# Mutations in a minibinder against the ribonuclease P protein component from Schleiferiaceae

Target sequence: MGAGSSPAPGTLVDSTFNSVADFRLPKSQILKKKAVFDALFADGKSAVFFPIKILWLENQPFGVAFIAPRRAFKKAHDRNRIKRLLREGYRLHKNLLDLHNKNIAVLFIYIGKKMPLWAEIDEAFKKMVQELPSKIEETQI

Starting binder sequence: QPPLFFFFMNYLSGNMDEAYDEIEELLEYLEKEAKNGPDSEELKEIIDQLEIMLYIIDEMMDEEDD

Predicted starting complex, target first:
């Protein structure tokens, strides 16, 4: 195997650095390709951090989507509010989740039966920060 | 099964409202079967897959408003 391991020789110079946290969610990171949704359906893994269900699949270009199920919420304005809360939850926790530096497609799905409070969404994302990285690692080997 | 045939035709044609309705109807039927029948791991997996399909279709339908 001609595996050039390619350690990055320049990374050892940074014993101190200052970086600004980035809470943006560029439109390029929103899942849009049907083929990726098809792959998530066929091979995706899931976990629940109530009231949020996470569906993910590795070896996909990074992308996220936020889902408020029509089955539970018939009014479009209610679904749009739920999706906005999910997006804000992701944006505020994205740096600790660190999903955007991986080749992974992720769906965030609200599975509660009543309109969420922000505190419920925020708490679910805090639990994801603690637990989701290890669940993703469990499926790699 | 006739419901999956109509689902796939609607899904491939981009008729997501109709595709959604086909899967939701099947899901309701299977949930009733799971409640009234013996435990079946196979049936539970099918129900879970149909729920996932509805979540994905939900996103495809809402992307039209971007």
């Amino acid at each position: 195997m001609g595996a050039g391991s390619s350690p990055a020789p320049g990374t050892l110079v940074d014993s101190t650095f200052n970086s600004v946290a980035d809470f943006r969610l560029p439109k390029s990171q929103i899942l849009k390709k049907k083929a990726v949704f098809d792959a998530l359906f066929a091979d995706g893994k899931s976990a629940v951090f109530f009231p949020i269900k996470i569906l993910w699949l590795e070896n996909q270009p990074f992308g996220v989507a936020f889902i408020a199920p029509r089955r539970a919420f018939k009014k479009a304005h209610d679904r749009n509010r739920i999706k906005r809360l999910l997006r804000e939850g992701y944006r505020l926790h994205k740096n600790l989740l660190d999903l955007h530096n991986k080749n992974i497609a992720v769906l965030f799905i609200y599975i509660g039966k009543k309109m969420p409070l922000w505190a419920e969404i925020d708490e679910a994302f805090k639990k994801m920060v603690q637990e989701l990285p290890s669940k993703i690692e469990e499926t790699q080997i | 099964q006739p419901p999956l045939f109509f689902f796939f035709m609607n899904y491939l044609s981009g008729n997501m409202d109709e595709a959604y309705d086909e899967i939701e109807e099947l899901l309701e039927y299977l949930e009733k079967e799971a409640k009234n029948g013996p435990d079946s791991e196979e049936l539970k997996e099918i129900i879970d897959q149909l729920e996932i399909m509805l979540y994905i279709i939900d996103e495809m339908m809402d992307e039209e408003d971007d």

All structures and binding effects described here were predicted by computation rather than measured in the laboratory.

## D58E

D58E, in helix 3 of the binder, was predicted to impair binding. The original aspartate lay against target P69 and R70, forming a salt bridge with R70 and a hydrogen bond to its backbone. The mutant could not be placed reliably on the target. Since glutamate retains the charge, its extra length probably disturbed a closely fitted arrangement.

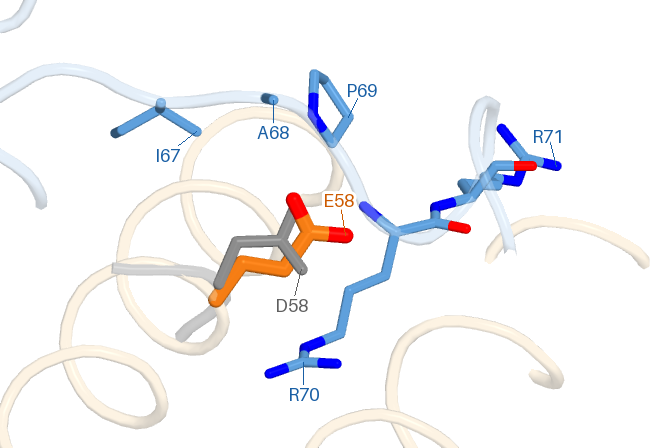
D58E overlaid on the earlier pose near target P69, R70 and R71, with the old side chain in gray, the new one in orange and target residues in blue. Each close-up shows one of several predicted models, with close polar atoms joined by dashes; only those that persist from model to model count as bonds in the text.

## L27S/E28F/M60I

The mutant L27S/E28F/M60I was predicted to bind more weakly than the starting design. In helix 2, L27 had rested against target R71 and E28 had grazed it, while M60 in helix 3 had contacted target K34 and F37. No dependable pose emerged. Serine offers less nonpolar surface than leucine and isoleucine branches close to the backbone, but no single mutation could be blamed.

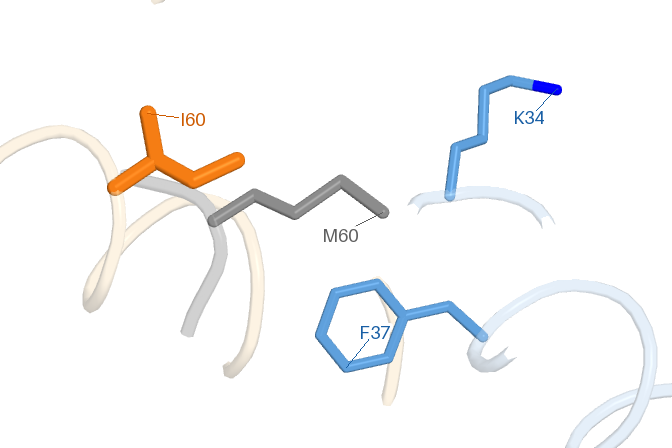
M60I beside target K34 and F37.

## Y20R

Y20R, in helix 2, was predicted to be deleterious. The tyrosine had lain along target R70 and hydrogen-bonded to the backbone of R71, whereas the mutant's position was uncertain. Arginine can also donate hydrogen bonds, but it lacks the aromatic ring and would bring positive charge to an already basic loop.

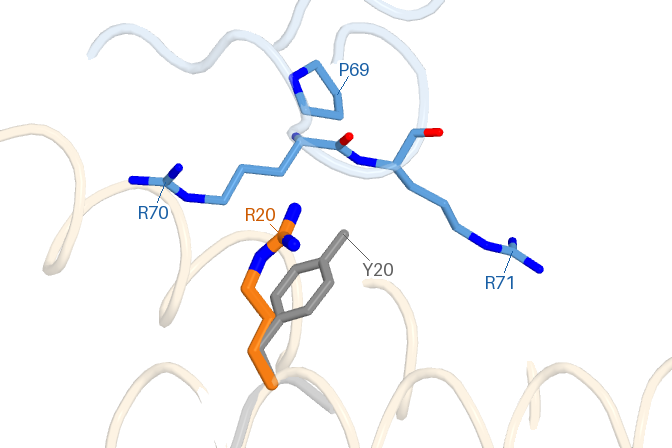
Y20R superimposed on the earlier pose, with target P69, R70 and R71.

## L27K/Y55R/E63Q

Together, L27K/Y55R/E63Q were predicted to impair binding. Binder L27 had touched target R71, E63 had touched K32, and Y55 had covered a hydrophobic patch formed by I67, P69 and I109. The new complex was too uncertain to interpret. Added positive charge near a basic surface, and an arginine on a nonpolar patch, were both plausible liabilities.

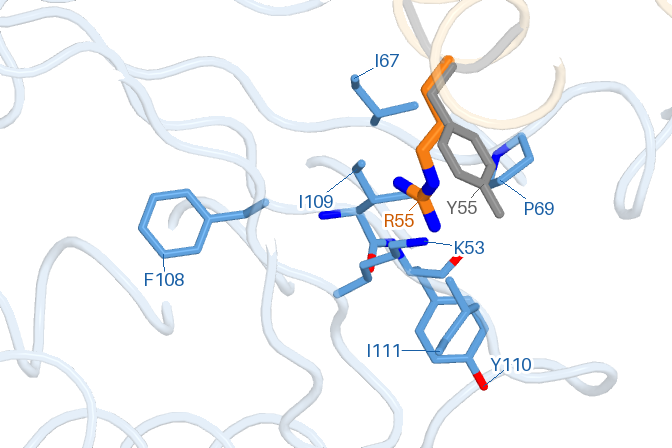
Y55R overlaid on the earlier pose among target residues including K53, I67, P69 and I109.

## L54F

With L54F in helix 3, the binder was predicted to bind more weakly. The leucine had sat against target R71, and the mutant had no well-defined binding mode. Phenylalanine is similarly nonpolar, so its larger, rigid ring may have fitted poorly beside the target loop.

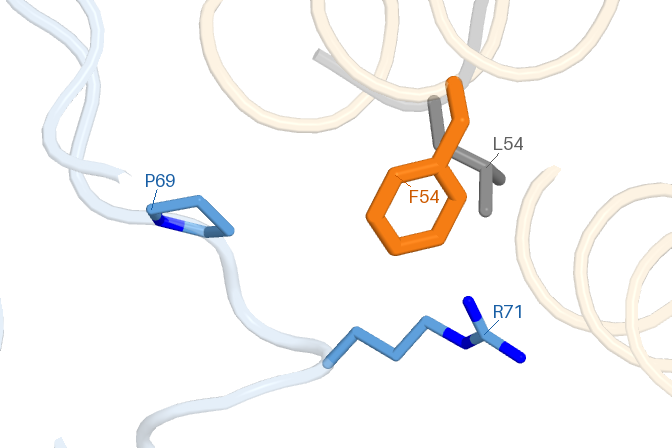
L54F laid onto the earlier pose next to target P69 and R71.

## D58Y

D58Y was predicted to be deleterious. It removed the carboxylate that had paired with target R70, and no reliable pose was obtained. Taken with D58E, this suggested that the site needed a side chain that was both short and acidic.

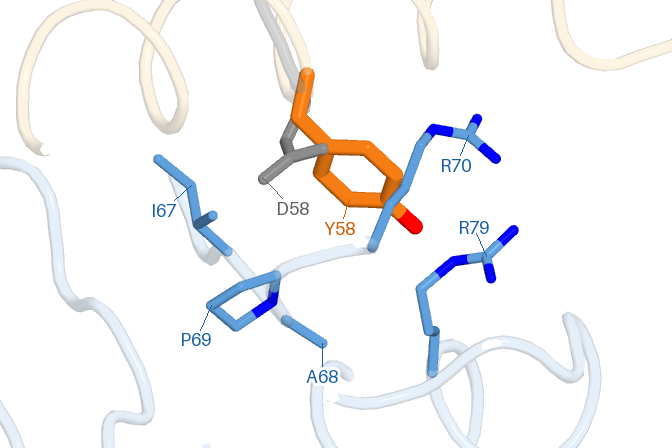
D58Y superimposed on the earlier pose near target I67, P69, R70 and R79.

## M60L

M60L was predicted to improve binding, and this mutant replaced the starting design as the running best. Leucine met the same target residues as methionine, K34 and F37, while binder Y20 lost its packing against R70. The contacts therefore did not explain the gain, although leucine, being less flexible and well suited to helices, may have filled the site at a lower entropic cost.

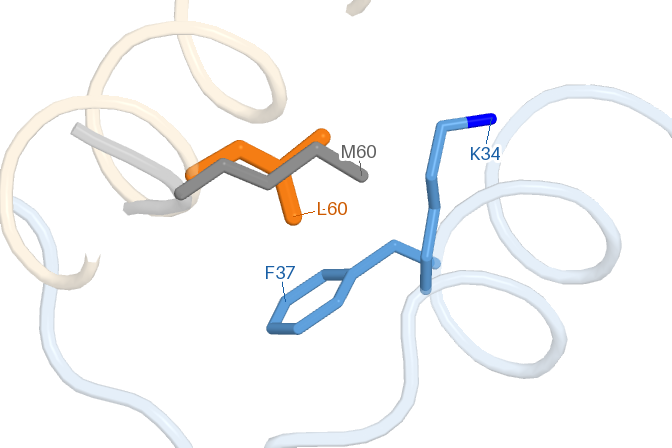
M60L alongside target K34 and F37.

## Q49D

The helix 3 mutation Q49D was predicted to be neutral and was not retained. In the running best, the glutamine only brushed target F41, and aspartate did likewise. So marginal a contact apparently left room for a change in length and charge.

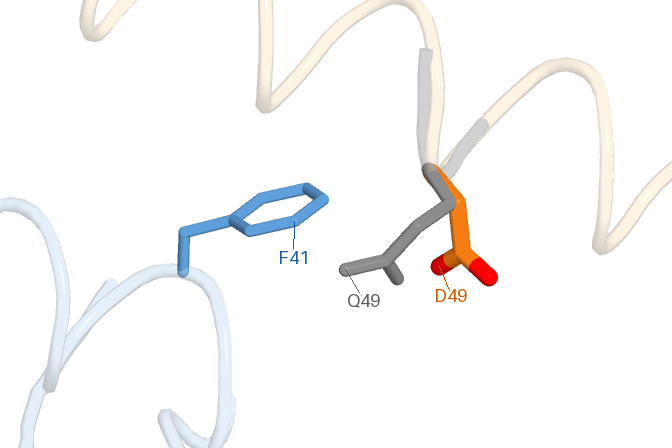
Q49D near target F41.

## L27A/D48H/Y55F

L27A/D48H/Y55F was predicted to impair binding severely. These mutations shortened the side chain resting on target R71, removed the acid that formed a salt bridge with K53, and took the hydroxyl from the ring over I67, P69 and I109. The mutant could not be positioned with confidence, and the three effects could not be separated.

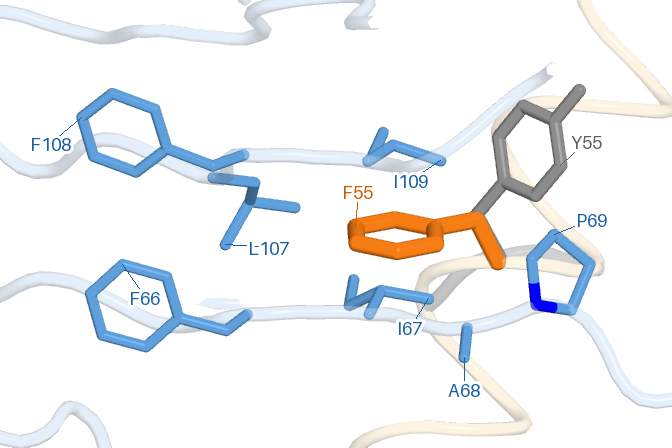
Y55F overlaid on the earlier pose, with target residues including I67, P69 and I109.

## Y20F

The Y20F mutant was predicted to bind more weakly than the running best. Phenylalanine made contact with target R70 but could not form the tyrosine's hydrogen bond to the backbone of R71. As arginine had also been unfavorable here, the site seemed to need the ring and its hydroxyl together.

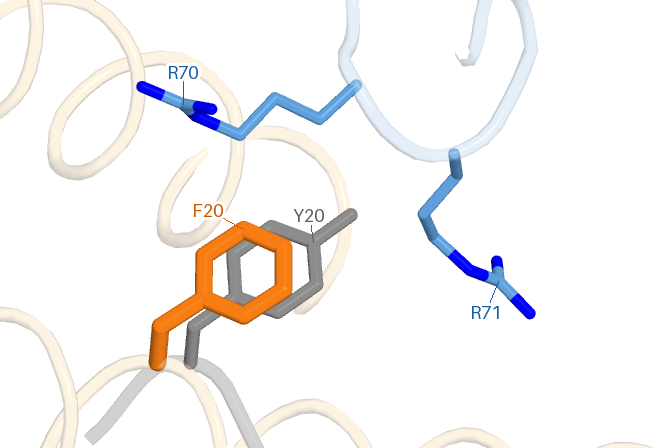
Y20F beside target R70 and R71.

## Y55F/I56Y/E59A

Y55F/I56Y/E59A, all in helix 3, was predicted to be beneficial and became the running best. Binder F55 kept target P69 and I109, left I67 and reached K53 and I111. Where I56 had contacted target F37 and F41, Y56 lay against L40, F41, L55 and L107 of the target and hydrogen-bonded to the L40 backbone.

Binder A59 still touched target F37 and I67, but gave up the glutamate's contact with A65 and its salt bridge with K83. Better coverage of the hydrophobic surface may have outweighed that loss, though the credit belonged to the set. Y55F had now appeared in mutants with opposite outcomes, showing how little a combination reveals about one member.

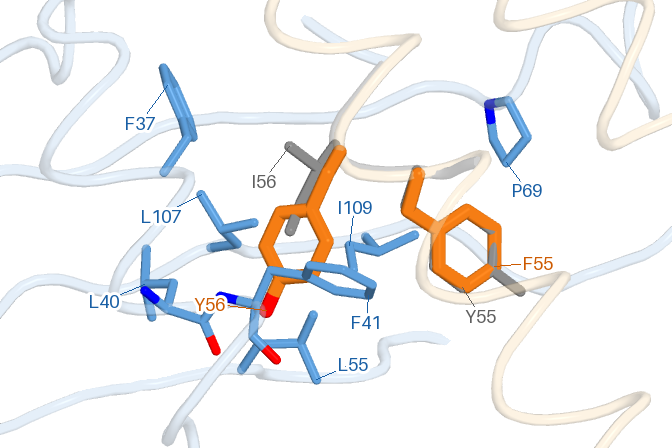
I56Y and Y55F among target F37, L40, F41, L55, P69, L107 and I109.

## L27R/E28S/F55Y

The combination L27R/E28S/F55Y was predicted to be deleterious. Binder R27 placed a positive charge close to target R71, S28 made no persistent contact, and the salt bridge from binder E31 to R71 disappeared. The restored Y55 touched target P69 and I109 but not K53 or I111. Repulsion at R71 was a likely contributor, although it was not tested alone.

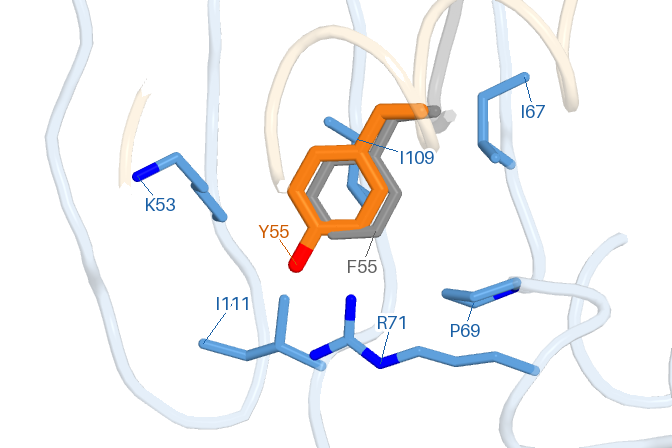
F55Y with target K53, I67, P69, R71, I109 and I111.

## F55L

F55L was predicted to leave binding essentially unchanged, so phenylalanine stayed. Leucine held on to target P69 and I109 and met F41 in place of K53 and I111. Elsewhere, binder I52 parted from target K53, binder M53 parted from F41, and D58 lost a backbone hydrogen bond to R70. The patch appeared to accept a sizable nonpolar side chain whether or not it was aromatic.

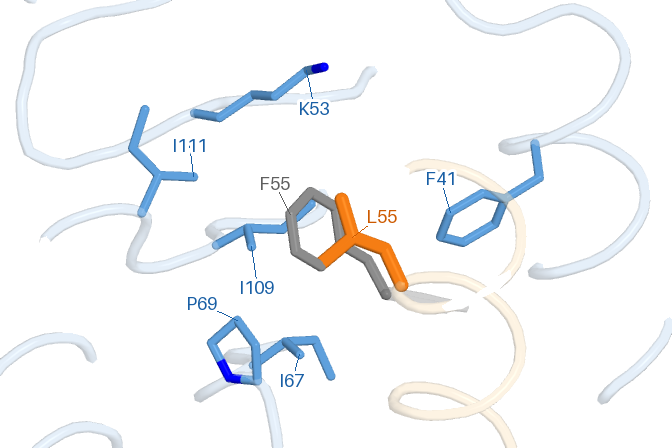
F55L surrounded by target F41, K53, I67, P69, I109 and I111.

## E28D/E31Q/L60A

The E28D/E31Q/L60A mutant was predicted to bind much more weakly than the running best. Binder E28 had only skimmed target R71, but E31 had formed a salt bridge with it, and L60 had leaned on K34 and F37. No trustworthy pose remained. Neutralizing E31 and truncating L60 weakened separate parts of the modelled interface at once, which may explain the size of the effect.

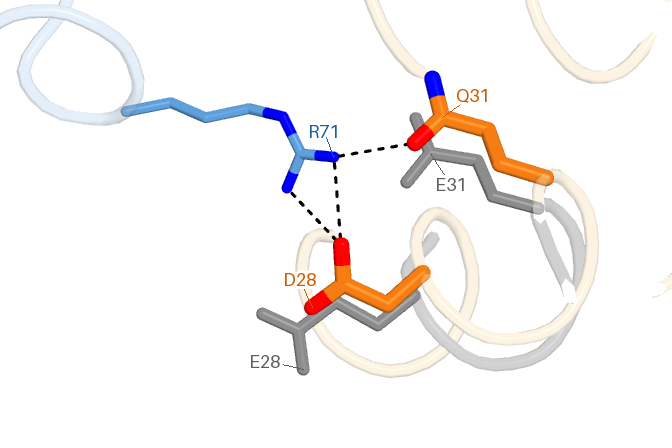
E31Q and E28D near target R71.

## F8Q

F8Q, in helix 1, was predicted to improve binding and was carried into the running best. Neither side chain at position 8 contacted the target consistently, but the pose shifted. Binder M9 came to rest on target D38, F41 and A42, while the I52, M53 and D58 side chains lost their packing against target K53, F41 and R70, respectively. The benefit was presumably indirect, arising from how helix 1 sat against the target.

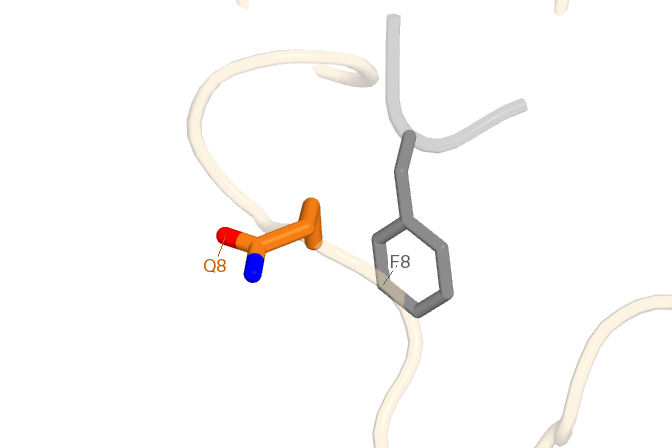
F8Q, with the old binder laid onto the new pose and no target residue close enough to be drawn.

## F5K/M61I/E63L

F5K/M61I/E63L was predicted to bind more tightly and became the running best. In helix 1, F5 had made no lasting contact, whereas K5 touched target A42 and formed a salt bridge with D43. In helix 3, I61 stayed against target R70, without the backbone hydrogen bond seen for M61. E63 had merely grazed target R70 and A76, but L63 settled against K32, K34 and F37.

Binder M9 also left the interface, as L4 reached target F41 and Q8 contacted D38 and hydrogen-bonded to its backbone. The lysine suited an acidic spot on the target, and the leucine suited an aromatic ring flanked by the aliphatic stems of lysines, but their separate contributions were unknown.

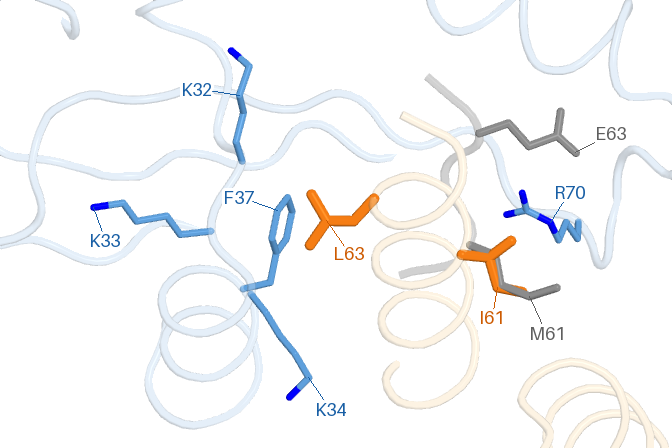
E63L and M61I near target K32, K33, K34, F37 and R70, with the old binder laid onto the new pose.

## P2N/L4M/I23V

P2N/L4M/I23V was predicted to be neutral and was set aside. Unlike the proline, N2 hydrogen-bonded to the backbone of target A42, and M4 added A42 to the leucine's contact with F41. Position 23, in helix 2, stayed out of the interface. The extra contacts near the binder's terminus brought no net gain, perhaps because they were exposed to solvent.

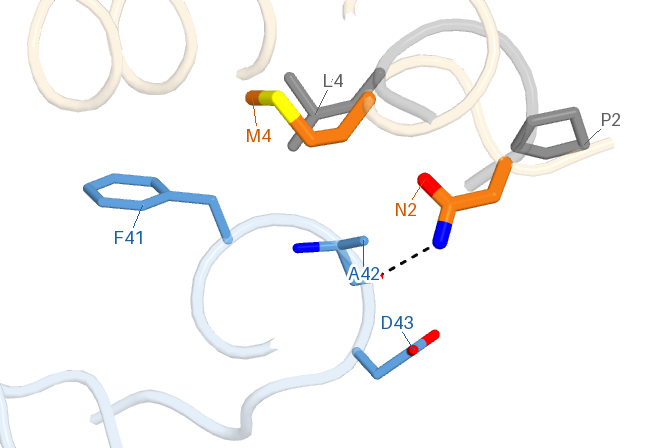
L4M and P2N beside target F41, A42 and D43.

## F55Y/I61N/D62A

The mutations F55Y/I61N/D62A were predicted to impair binding. Y55 preserved the phenylalanine's contacts with target F41, P69, I109 and I111. However, N61 scarcely reached target R70, and A62, which only brushed I67 and K83, lacked the aspartate's salt bridges to R70 and K83.

Binder D58 lost its packing and a backbone hydrogen bond with R70, and Q8 lost its packing against target D38. A new salt bridge from binder D17 to R70 evidently did not compensate. The changes pointed more to positions 61 and 62 than to 55, without isolating either.

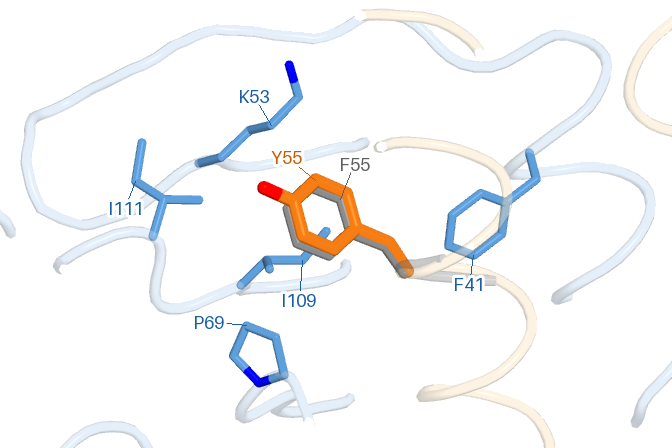
F55Y among target F41, K53, P69, I109 and I111.

## I57L

I57L, in helix 3, was predicted to have no appreciable effect on binding, and the running best was kept. Neither residue engaged the target steadily, consistent with a conservative exchange away from the interface.

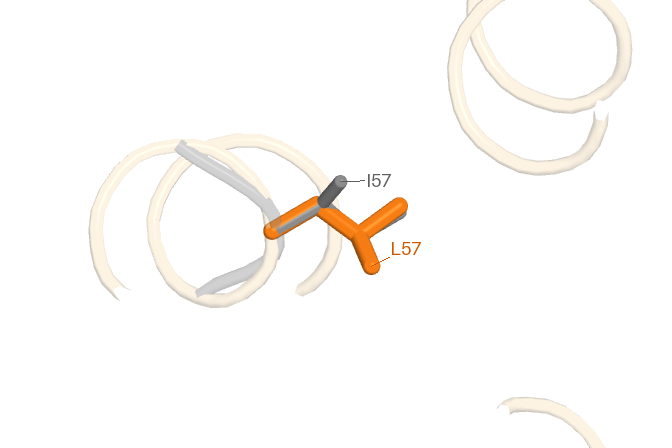
I57L, with no target residue near enough to be shown.

## The final design and the preferences of the target

The best design overall carried F5K/F8Q/Y55F/I56Y/E59A/M60L/M61I/E63L. It was predicted to bind far more tightly than the starting design, and its interface was modelled with confidence.

Final binder sequence: QPPLKFFQMNYLSGNMDEAYDEIEELLEYLEKEAKNGPDSEELKEIIDQLEIMLFYIDALIDLEDD

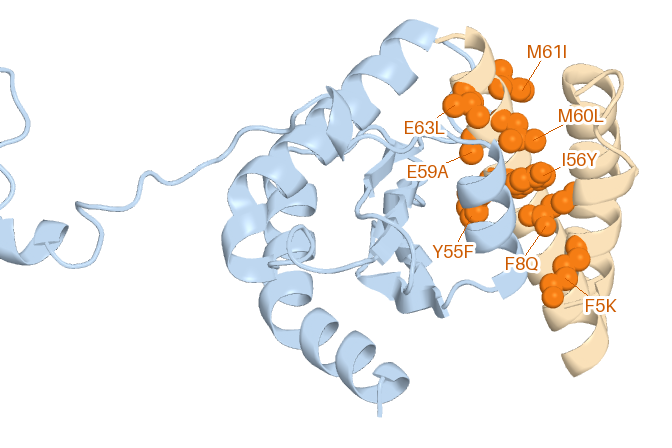
The final complex, with the target in pale blue, the binder in pale orange and side chains that differ from the start as orange spheres.

Around the target loop bearing R70 and R71, the predictions favored acidic residues supported by close packing. Binder D58 and D62 paired with R70, D62 also with K83, E31 and E51 with R71, and E24 with K74, while L27 and I61 lay along the arginines. Single mutations gave the clearest preferences: aspartate at 58, tyrosine at 20, and leucine over phenylalanine at 54.

On the target's hydrophobic face, the predictions favored phenylalanine or leucine at binder position 55, over F41, P69 and I109, and leucine at 60, beside K34. Binder I52 and Y56 covered F41, with Y56 now hydrogen-bonded to target D38. The small A59 fitted against F37 and I67, and L63 extended the interface to K32. Helix 1 added L4 against F41, a polar Q8 at D38 and a basic K5 at D43. Support for the substitutions at 5, 56, 59, 61 and 63 came only from combined mutants.

The predictions argued against lengthening or enlarging binder D58, removing the Y20 hydroxyl, and placing positive charge beside target R70 and R71. Less directly, they disfavored giving up the acids at binder positions 31, 48 and 62 or shrinking the leucines at 27 and 60.